A glutamate on one strand of the target lies against four consecutive residues of the starting antibody, three of which offer it hydrogen bonds from their backbone. The target is a lipoyl-binding domain-containing protein from Alphaproteobacteria, and the binder is an antibody Fv. All structures and binding changes described here are computed predictions, not laboratory observations.

The target sequence is: MKIRVKVPKLGLTIEEVTLSSWEKNEGDSVAADEVIATVEGDKANFEVVSPAAGRLLQRVANVGDLVPIGGEIAIVEIG

The starting design is: VH: EVQLVESGGGLIQPGGSLRLSCAASGLILSNFIMHWVRQAPGKGLEWVSVLYVRGPTLYADSVKGRFTISRNNSKNTLYLQMNSLRAEDTAIYYCARQGQYYLRSWGQGTLVTVSS VL: DIQMTQSPSSVSASVGDRVTITCRASQGIDNGVAWYQQKPGKAPQLLIYAASNLQSGVPPRFSGSGSGTDFTLTITSLQPEDFASYYCQQFDIRTGATFGGGTKVEIK

Backbone model:
């Protein structure tokens, strides 16, 4: 089963973020709630977590990409 | 089977200092967003502090300048250094692991009593 | 800072009753609300996240609803183990978390 990790709503006025860094590599095991990426919006860094335990299958976005709130950045394989 | 175990609470006089510890097992603590939350006897929950993996630490206004959140990665332990303690800091202190916008795993708490 | 105003502060109810607890945010927070149950002498436990999603293992008699500023936790048929305190919570990544004042559900 595959879960798509999306940029969460990070604040009332933030509509898009820049992907600043990956904290995990494709193929790594991830736990539920583990931080996998850092994004930047409106002068601050924010952290995106995996919603589930699994394996980071794909890093869909690249460092430097502008991603809207709700935009997909990664795929986690569960099971 | 994430486990969070707080320790270091006790009785202290006003103006004193304590350091609380939260030992973690079942997770690599440096990869998670971690919080301290407290609850005064008979009262509701009050957020105290958050430690991000890369982001800045944040504190409730009531503790800012007196409390410091930190961690030791080699010991897989979160800390809360509490200085200049006041009677109103009396509470059970919980550490908690954050999910996206919620606190998924909580420790059982450690009691801090600040009294003359 | 986002304030969470929770009501009622207490409710007396019988087994089998329907209980409704509300939280109002001081500004719009979309679906960014969690609900916790706390039994006496125990740590809080997550019931509901993102306003309406049940945490794993939570009985289906619990439900959450709302978006924007007004949020509701409902227990559709109270059981003896549901007599506890309940808290809503929001989290702003930039300013931290805020809890509602709590609701104590007591046996009538």
């Amino acid at each position: 089963m595959k879960i798509r990790v999306k940029v969460p709503k990070l604040g009332l006025t933030i509509e898009e973020v820049t992907l600043s860094s990956w904290e995990k590599n494709e193929g790594d095991s991830v736990a539920a709630d583990e931080v996998i990426a850092t994004v930047e919006g409106d002068k601050a860094n924010f952290e995106v977590v995996s919603p589930a335990a699994g394996r980071l299958l794909q890093r869909v976005a690249n460092v430097g990409d502008l991603v809207p709130i709700g935009g997909e950045i990664a795929i986690v394989e569960i099971g | 089977e994430v486990q969070l175990v707080e320790s270091g609470g006790g009785l202290i006089q006003p103006g004193g200092s304590l350091r609380l510890s939260c030992a973690a097992s079942g997770l690599i603590l440096s990869n998670f967003i971690m919080h301290w939350v407290r609850q005064a006897p008979g009262k509701g929950l009050e957020w105290v502090s958050v430690l991000y993996v890369r982001g800045p630490t944040l504190y409730a206004d009531s503790v800012k300048g007196r409390f410091t959140i930190s961690r030791n990665n080699s010991k897989n332990t979160l800390y809360l250094q509490m200085n200049s303690l006041r009677a109103e800091d009396t509470a059970i202190y919980y550490c908690a692991r954050q999910g996206q916008y919620y606190l998924r795993s909580w420790g059982q708490g450690t009691l801090v009593t600040v009294s003359s | 800072d986002i304030q969470m105003t929770q009501s009622p502060s207490s409710v007396s109810a019988s087994v089998g009753d329907r209980v409704t607890i509300t939280c109002r945010a001081s500004q719009g927070i979309d679906n960014g609300v969690a609900w916790y149950q706390q039994k006496p002498g125990k740590a809080p436990q997550l019931l509901i996240y993102a306003a309406s999603n049940l945490q794993s293992g939570v009985p289906p008699r619990f439900s959450g609803s709302g978006s924007g500023t007004d949020f509701t936790l409902t227990i559709t048929s109270l059981q003896p183990e549901d007599f506890a305190s309940y808290y809503c919570q929001q989290f702003d990544i930039r300013t931290g978390a805020t809890f509602g004042g709590g609701t104590k559900v007591e046996i009538k």

Numbering runs sequentially along each chain, not by an antibody scheme, and the glutamate is target Glu47. Heavy-chain CDR-H2 surrounds it, CDR-H1 and CDR-H3 meet the target loop around Asp33, and the light chain faces the loop around Leu10. Each step makes one or two replacements in the best design so far.

What happens when heavy-chain Gly99→Phe and Arg104→Gly are made together? The pair is predicted to be strongly deleterious. Arg104 normally lies against target Asp33 and forms a salt bridge with it, while Gly99 only grazes target Asp33 and Val49. The variant cannot be placed reliably on the target. The lost charge pair or the added bulk could be responsible, and this step cannot separate them.

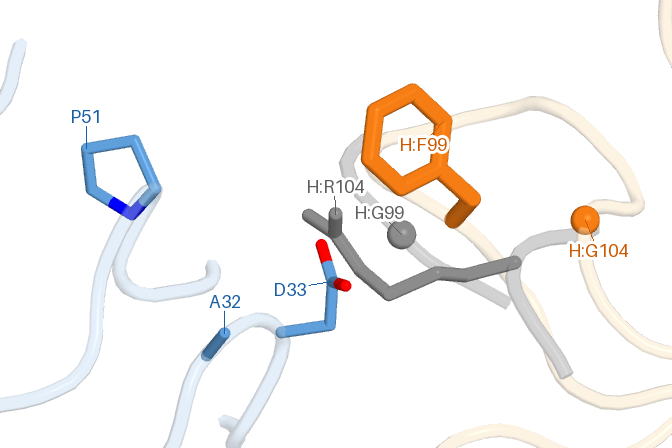
Heavy-chain Gly99→Phe and Arg104→Gly, with old side chains in gray, new ones in orange, and target Ala32, Asp33 and Pro51 in blue. In every panel, a dashed line is a polar contact in that particular model; a bond that most other predictions lack is treated as absent in the text.

How does CDR-H1 respond to heavy-chain Phe32→Gly with Ile33→Arg? The prediction is again strongly deleterious, so the starting design stays. In that design, Phe32 covers target Asp33 and Glu34, and Ile33 rests on target Val35. No dependable structure emerges for the variant, but removing a ring and putting a charge opposite a valine plausibly spoils the close fit of this loop.

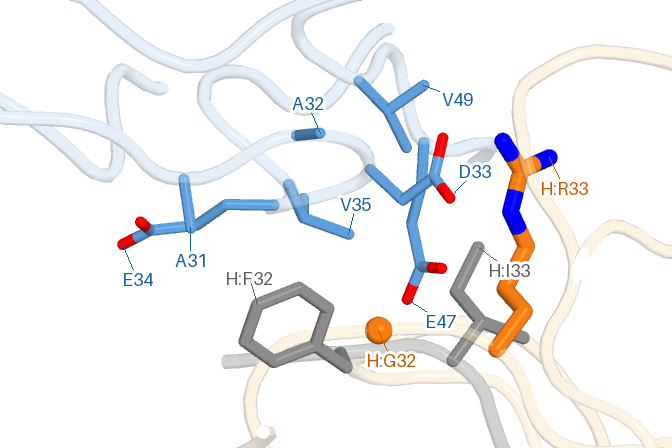
Heavy-chain Phe32→Gly and Ile33→Arg near target Asp33, Glu34 and Val35.

What about heavy-chain Tyr52→Phe with Gly55→Leu? This pair is predicted to be beneficial, and both replacements are carried forward. Phe52 lies on target Glu47 just as the tyrosine does, without the hydroxyl. Leu55 keeps the backbone hydrogen bond to Glu47 and adds a side chain that spreads over target Asn45, Phe46 and Glu47. Elsewhere, heavy-chain Gln100 gains hydrogen bonds to the target backbone at Glu47 and Val49, while light-chain Gln27 leaves target Leu12. Better coverage of the strand is a likely reason, though neither replacement is tested alone.

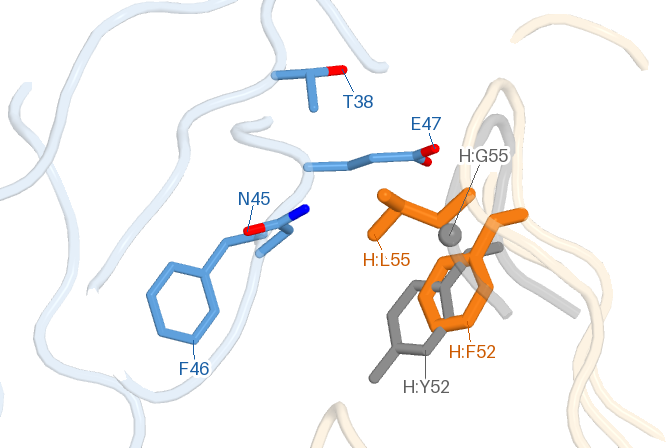
Heavy-chain Gly55→Leu and Tyr52→Phe with target Thr38, Asn45, Phe46 and Glu47.

Where do heavy-chain Arg54→Pro and light-chain Phe91→Tyr lead? They are predicted to be strongly deleterious, and the variant's placement is uncertain. Arg54 forms a salt bridge with target Glu23, a hydrogen bond to Ser21 and another, from its backbone, to Glu47. Proline has neither the charge nor a backbone NH to donate. Since light-chain Phe91 has no lasting contact with the target, proline is the likelier culprit, though that is an inference.

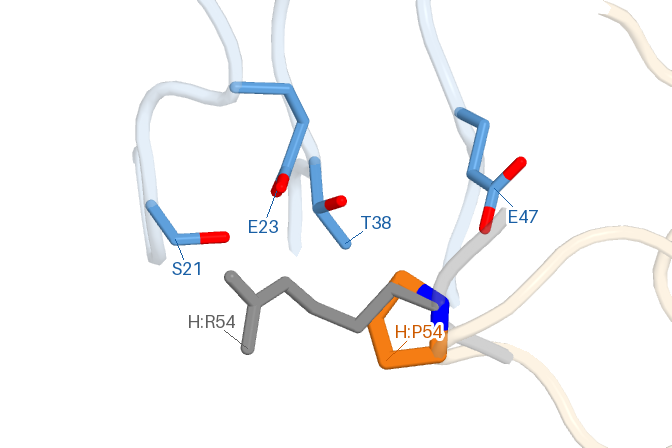
Heavy-chain Arg54→Pro, laid onto the earlier design's pose, with target Ser21, Glu23, Thr38 and Glu47.

What does heavy-chain Gln100→Gly do on its own? Its predicted effect is strongly deleterious. The glutamine fits against target Pro8 and Val49 and hydrogen-bonds to the backbone of Glu47 and Val49. Glycine offers only a backbone hydrogen bond to target Asp33, and heavy-chain Arg97 and Arg104 both lose their packing on that aspartate. A long side chain ending in an amide appears well suited to reaching the strand's exposed backbone.

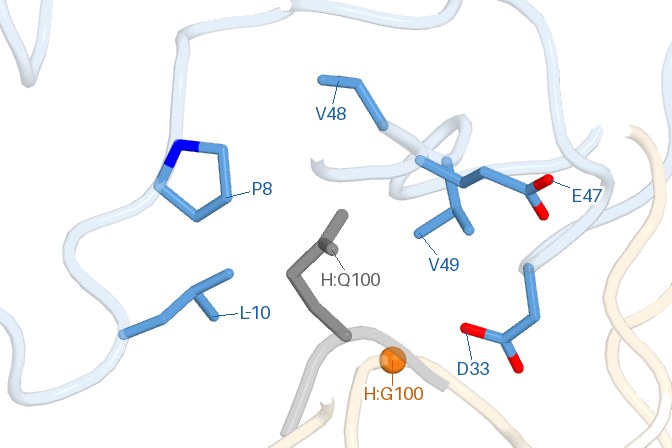
Heavy-chain Gln100→Gly among target Pro8, Asp33, Glu47 and Val49.

How does the design fare with heavy-chain Arg97→Leu and Gly99→Leu? The two leucines are predicted to be strongly deleterious. Arg97 pairs with target Asp33 and hydrogen-bonds to the backbone of Ala32, and a leucine side chain can do neither. The second leucine adds bulk where Gly99 just skirts the same aspartate. With no trustworthy model of the complex, the blame cannot be divided.

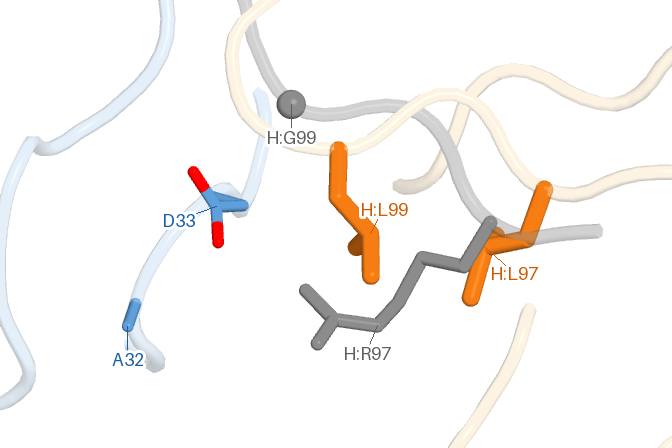
Heavy-chain Arg97→Leu and Gly99→Leu beside target Ala32 and Asp33.

What follows from heavy-chain Leu55→Met with light-chain Asn31→Gly? The step is predicted to be deleterious. Met55 still reaches target Asn45 and Glu47 but no longer covers Phe46, so branched leucine may fit this surface better. Light-chain position 31 gives up a faint contact with target Lys9, and its neighbour Asp30 loses a salt bridge to that lysine. Either chain could account for the decline.

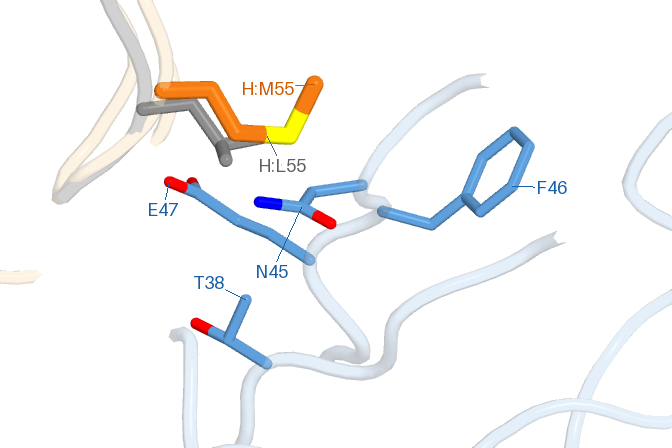
Heavy-chain Leu55→Met with target Asn45, Phe46 and Glu47.

What if the light chain takes Ala51→Thr and Ile93→Tyr? The prediction is beneficial, and this becomes the best design so far. Ile93 touches target Ala44 and Phe46, whereas Tyr93 stays on Phe46 and adds a hydrogen bond to the backbone of Glu47. Light-chain Asp30 trades its salt bridge with target Lys9 for a hydrogen bond to the Gly11 backbone, and light-chain Asn31 settles onto target Leu10 and Gly11. Position 51 makes no persistent contact before or after, but an indirect contribution from the threonine remains possible.

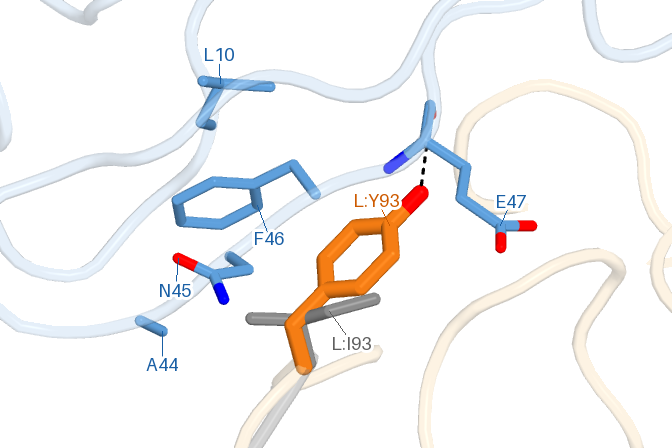
Light-chain Ile93→Tyr with target Leu10, Ala44, Phe46 and Glu47.

Which way does heavy-chain Gln98→Ser go? It is predicted to be beneficial, and the serine is kept. Both residues merely brush target Asp33, and the only other change is that heavy-chain Tyr101 stops packing against target Lys9. The contacts do not explain the gain. A small polar residue may simply sit more comfortably within CDR-H3.

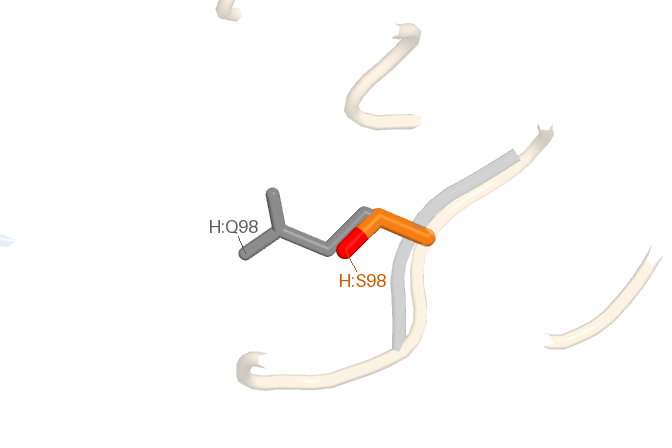
Heavy-chain Gln98→Ser, with no target residue close enough to be drawn.

What is the effect of heavy-chain Phe52→Val? Valine is predicted to be deleterious here. It still touches target Glu47, and heavy-chain Leu55 and Arg104 even gain contacts with target Thr38 and Asp33, respectively. The likely difference is shape: an aromatic ring, whether tyrosine or phenylalanine, offers the glutamate a broader face than valine can.

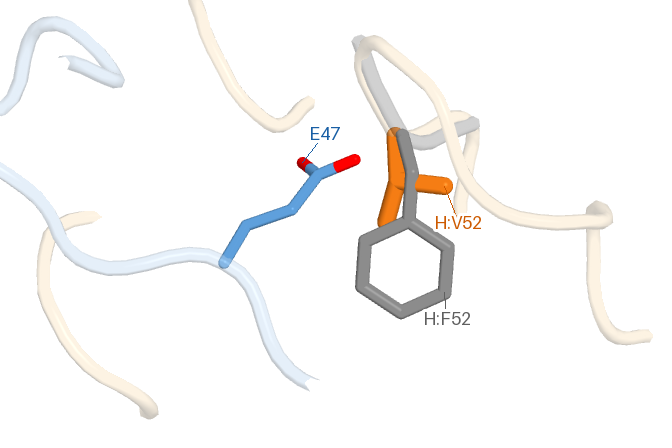
Heavy-chain Phe52→Val next to target Glu47.

How do heavy-chain Phe32→Val and light-chain Tyr93→Asp turn out? Together they are predicted to be strongly deleterious. Phe32 spans target Ala31, Asp33 and Glu34, but valine reaches only Glu34. Asp93 remains on target Phe46 without the hydrogen bond to the Glu47 backbone, and it brings a negative charge toward an already acidic surface. Both reduced coverage and repulsion are plausible causes.

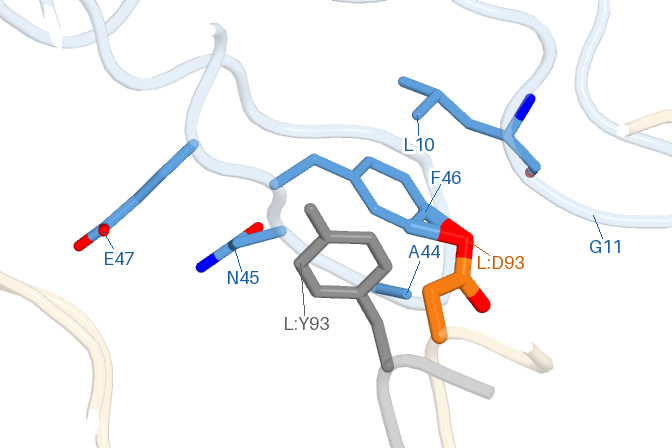
Light-chain Tyr93→Asp with target Leu10, Gly11, Phe46 and Glu47.

What does heavy-chain Gly99→Leu do without a partner? Alone, it is predicted to be deleterious. Leucine presses on target Asp33, which glycine hardly reaches, and heavy-chain Arg97 and Arg104 also gain contacts there. Meanwhile, heavy-chain Tyr101 comes off target Leu10. A side chain at position 99 may distort the loop, so that extra contact in one place costs fit in another.

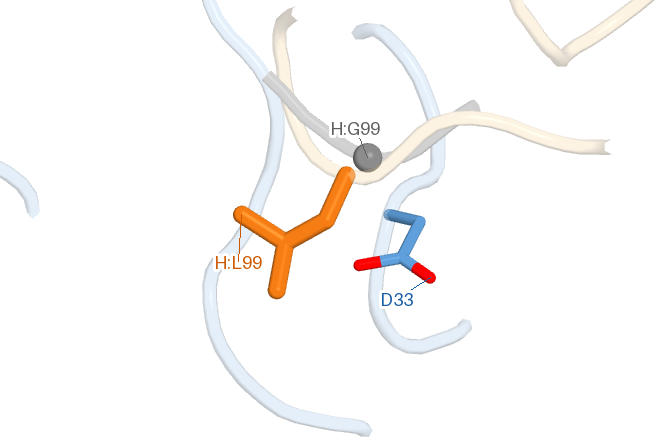
Heavy-chain Gly99→Leu beside target Asp33.

And what of heavy-chain Ser98→Leu with light-chain Asn31→Arg? This combination is predicted to be strongly deleterious. Leu98 has as little contact with target Asp33 as the serine does. Light-chain Arg31 keeps target Leu10 and hydrogen-bonds to its backbone, but leaves Gly11. Heavy-chain Gln100 also loses both hydrogen bonds to the target strand, which suggests a shift in CDR-H3 without showing which replacement causes it.

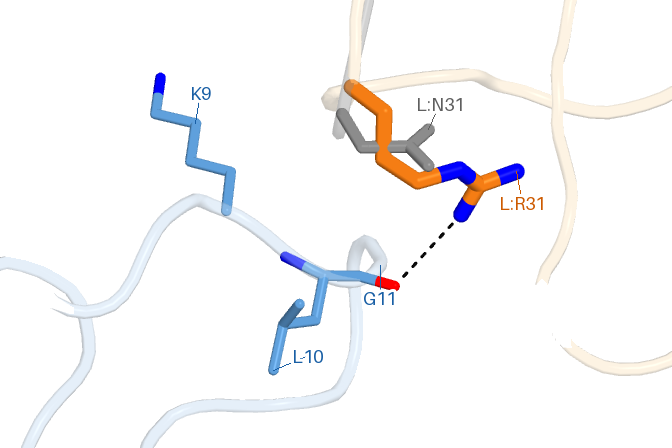
Light-chain Asn31→Arg near target Lys9, Leu10 and Gly11.

How does light-chain Arg94→Phe compare with the best design so far? The prediction is deleterious. The arginine lies along target Leu12, whereas phenylalanine goes to target Ala44. Light-chain Asp30 picks up Leu12, but heavy-chain Tyr101 and light-chain Asn31 both lose target Leu10. The new ring's contact apparently does not make up for a looser hold on that leucine.

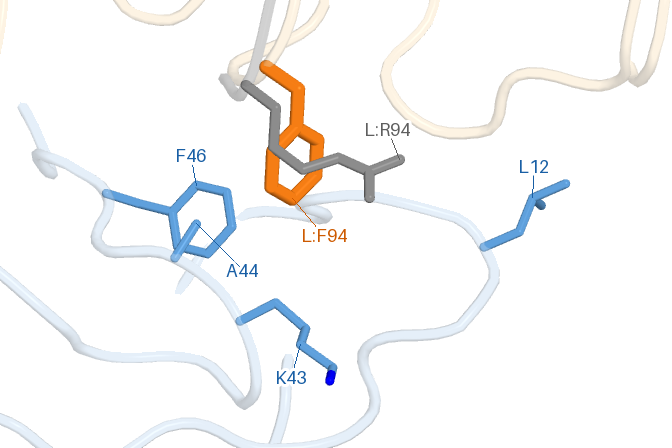
Light-chain Arg94→Phe with target Leu12, Lys43, Ala44 and Phe46.

What happens with heavy-chain Ser98→Leu alone? It is predicted to be strongly deleterious even with the light chain unchanged. Contact with target Asp33 stays marginal. Heavy-chain Arg54 loses its hydrogen bond to target Ser21 while other contacts appear elsewhere, which hardly explains so large an effect. Serine now outperforms both glutamine and leucine, consistent with limited room inside the antibody.

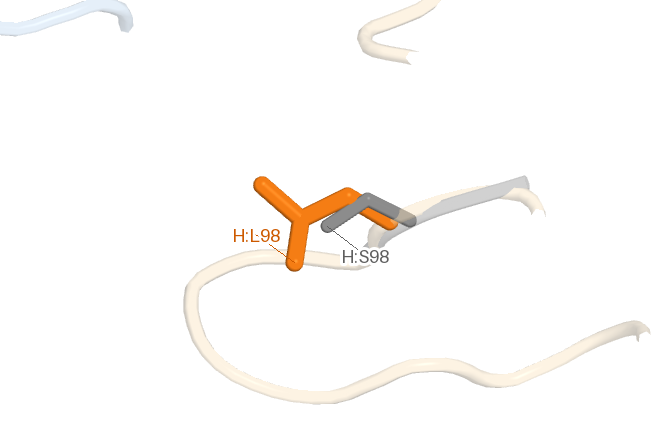
Heavy-chain Ser98→Leu, with no target residue near enough to appear.

What comes of light-chain Tyr93→Thr? It is predicted to be neutral, and tyrosine stays. Threonine keeps the contact with target Phe46 and hydrogen-bonds to the backbone of Asn45 instead of Glu47. Light-chain Asp30 gains a hydrogen bond to the target backbone at Thr13, while heavy-chain Tyr101 loses one at Lys9. These exchanges seem roughly to cancel.

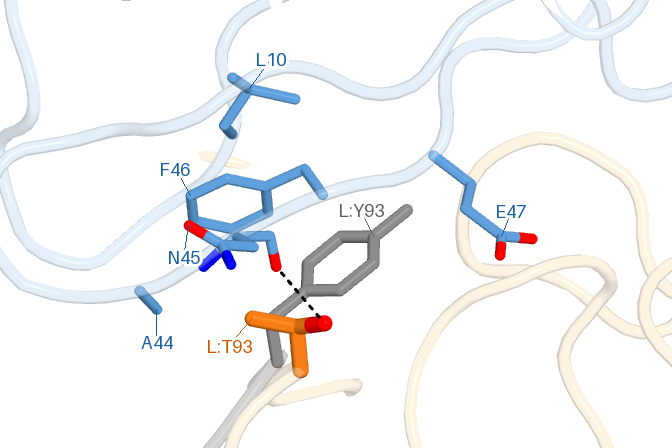
Light-chain Tyr93→Thr with target Asn45, Phe46 and Glu47.

What about light-chain Tyr93→Ala? This too is predicted to be neutral and is not adopted. Alanine still touches target Phe46 but makes no hydrogen bond to the strand, and heavy-chain Leu55 gains target Thr38. The tyrosine's ring and hydroxyl therefore look dispensable, a reason for caution in crediting them with the earlier gain.

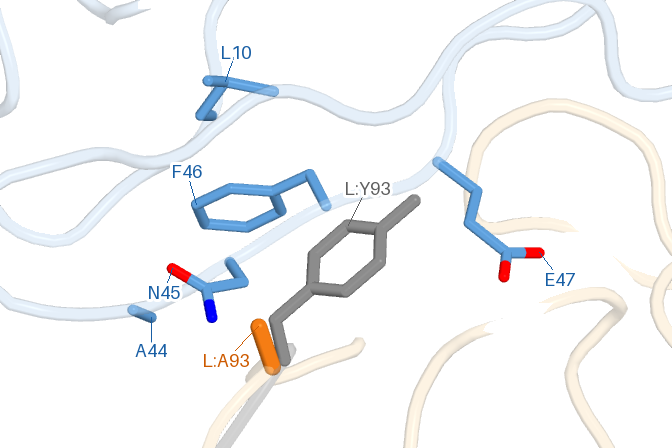
Light-chain Tyr93→Ala with target Ala44, Phe46 and Glu47.

How do heavy-chain Arg104→Lys and light-chain Asn31→Asp fare? The pair is predicted to be deleterious. Lysine preserves the salt bridge to target Asp33. Light-chain Asp31, however, leaves target Leu10 and Gly11 for a glancing contact with Lys9. Heavy-chain Tyr101 and light-chain Asp30 and Arg94 also lose contacts with that loop. The pattern points toward the aspartate, although the lysine is not tested separately.

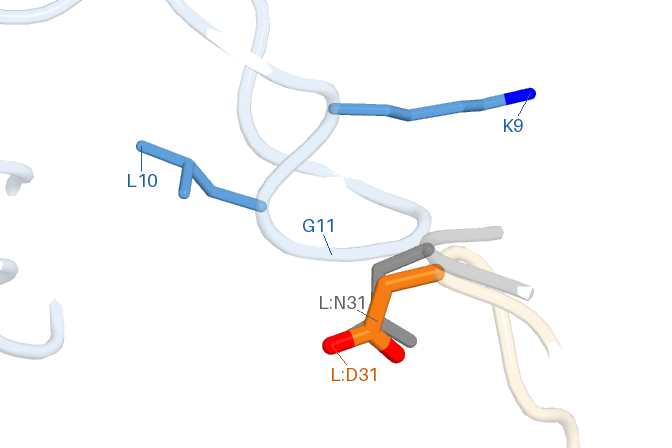
Light-chain Asn31→Asp near target Lys9, Leu10 and Gly11.

The best design overall carries heavy-chain Tyr52→Phe, Gly55→Leu and Gln98→Ser with light-chain Ala51→Thr and Ile93→Tyr. Together these replacements are predicted to be strongly beneficial relative to the start, and the interface is modelled with confidence.

Its sequence is: VH: EVQLVESGGGLIQPGGSLRLSCAASGLILSNFIMHWVRQAPGKGLEWVSVLFVRLPTLYADSVKGRFTISRNNSKNTLYLQMNSLRAEDTAIYYCARSGQYYLRSWGQGTLVTVSS VL: DIQMTQSPSSVSASVGDRVTITCRASQGIDNGVAWYQQKPGKAPQLLIYATSNLQSGVPPRFSGSGSGTDFTLTITSLQPEDFASYYCQQFDYRTGATFGGGTKVEIK

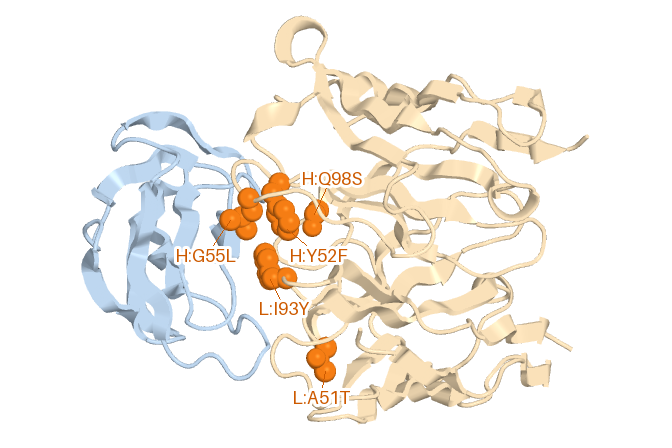
The whole final complex, with the target in pale blue, the binder in pale orange and the side chains that differ from the start as orange spheres.

What, then, does this target want from a binder? The predictions favor a close fit along the strand around target Glu47. On the heavy chain, that means backbone hydrogen bonds from CDR-H2, an aromatic ring at 52, leucine at 55 and glutamine at 100 to reach the strand's backbone. They also favor positive charge opposite the other acidic residues, with heavy-chain Arg54 at target Glu23 and heavy-chain Arg97 and Arg104 at target Asp33, along with hydrophobic cover from heavy-chain Phe32 and Ile33. The case for these arginines and for positions 32, 33 and 55 rests on paired replacements.

On the light chain, the predictions favor Asn31 and Arg94 against the target loop from Leu10 to Leu12, while position 93 can meet target Phe46 with tyrosine, threonine or alanine. They argue against bulk at heavy-chain 98 and 99, where serine and glycine do best despite scarcely meeting the target, and against shrinking heavy-chain 52 or 100. More tentatively, they disfavor proline at heavy-chain 54 and new negative charge at light-chain 31 or 93.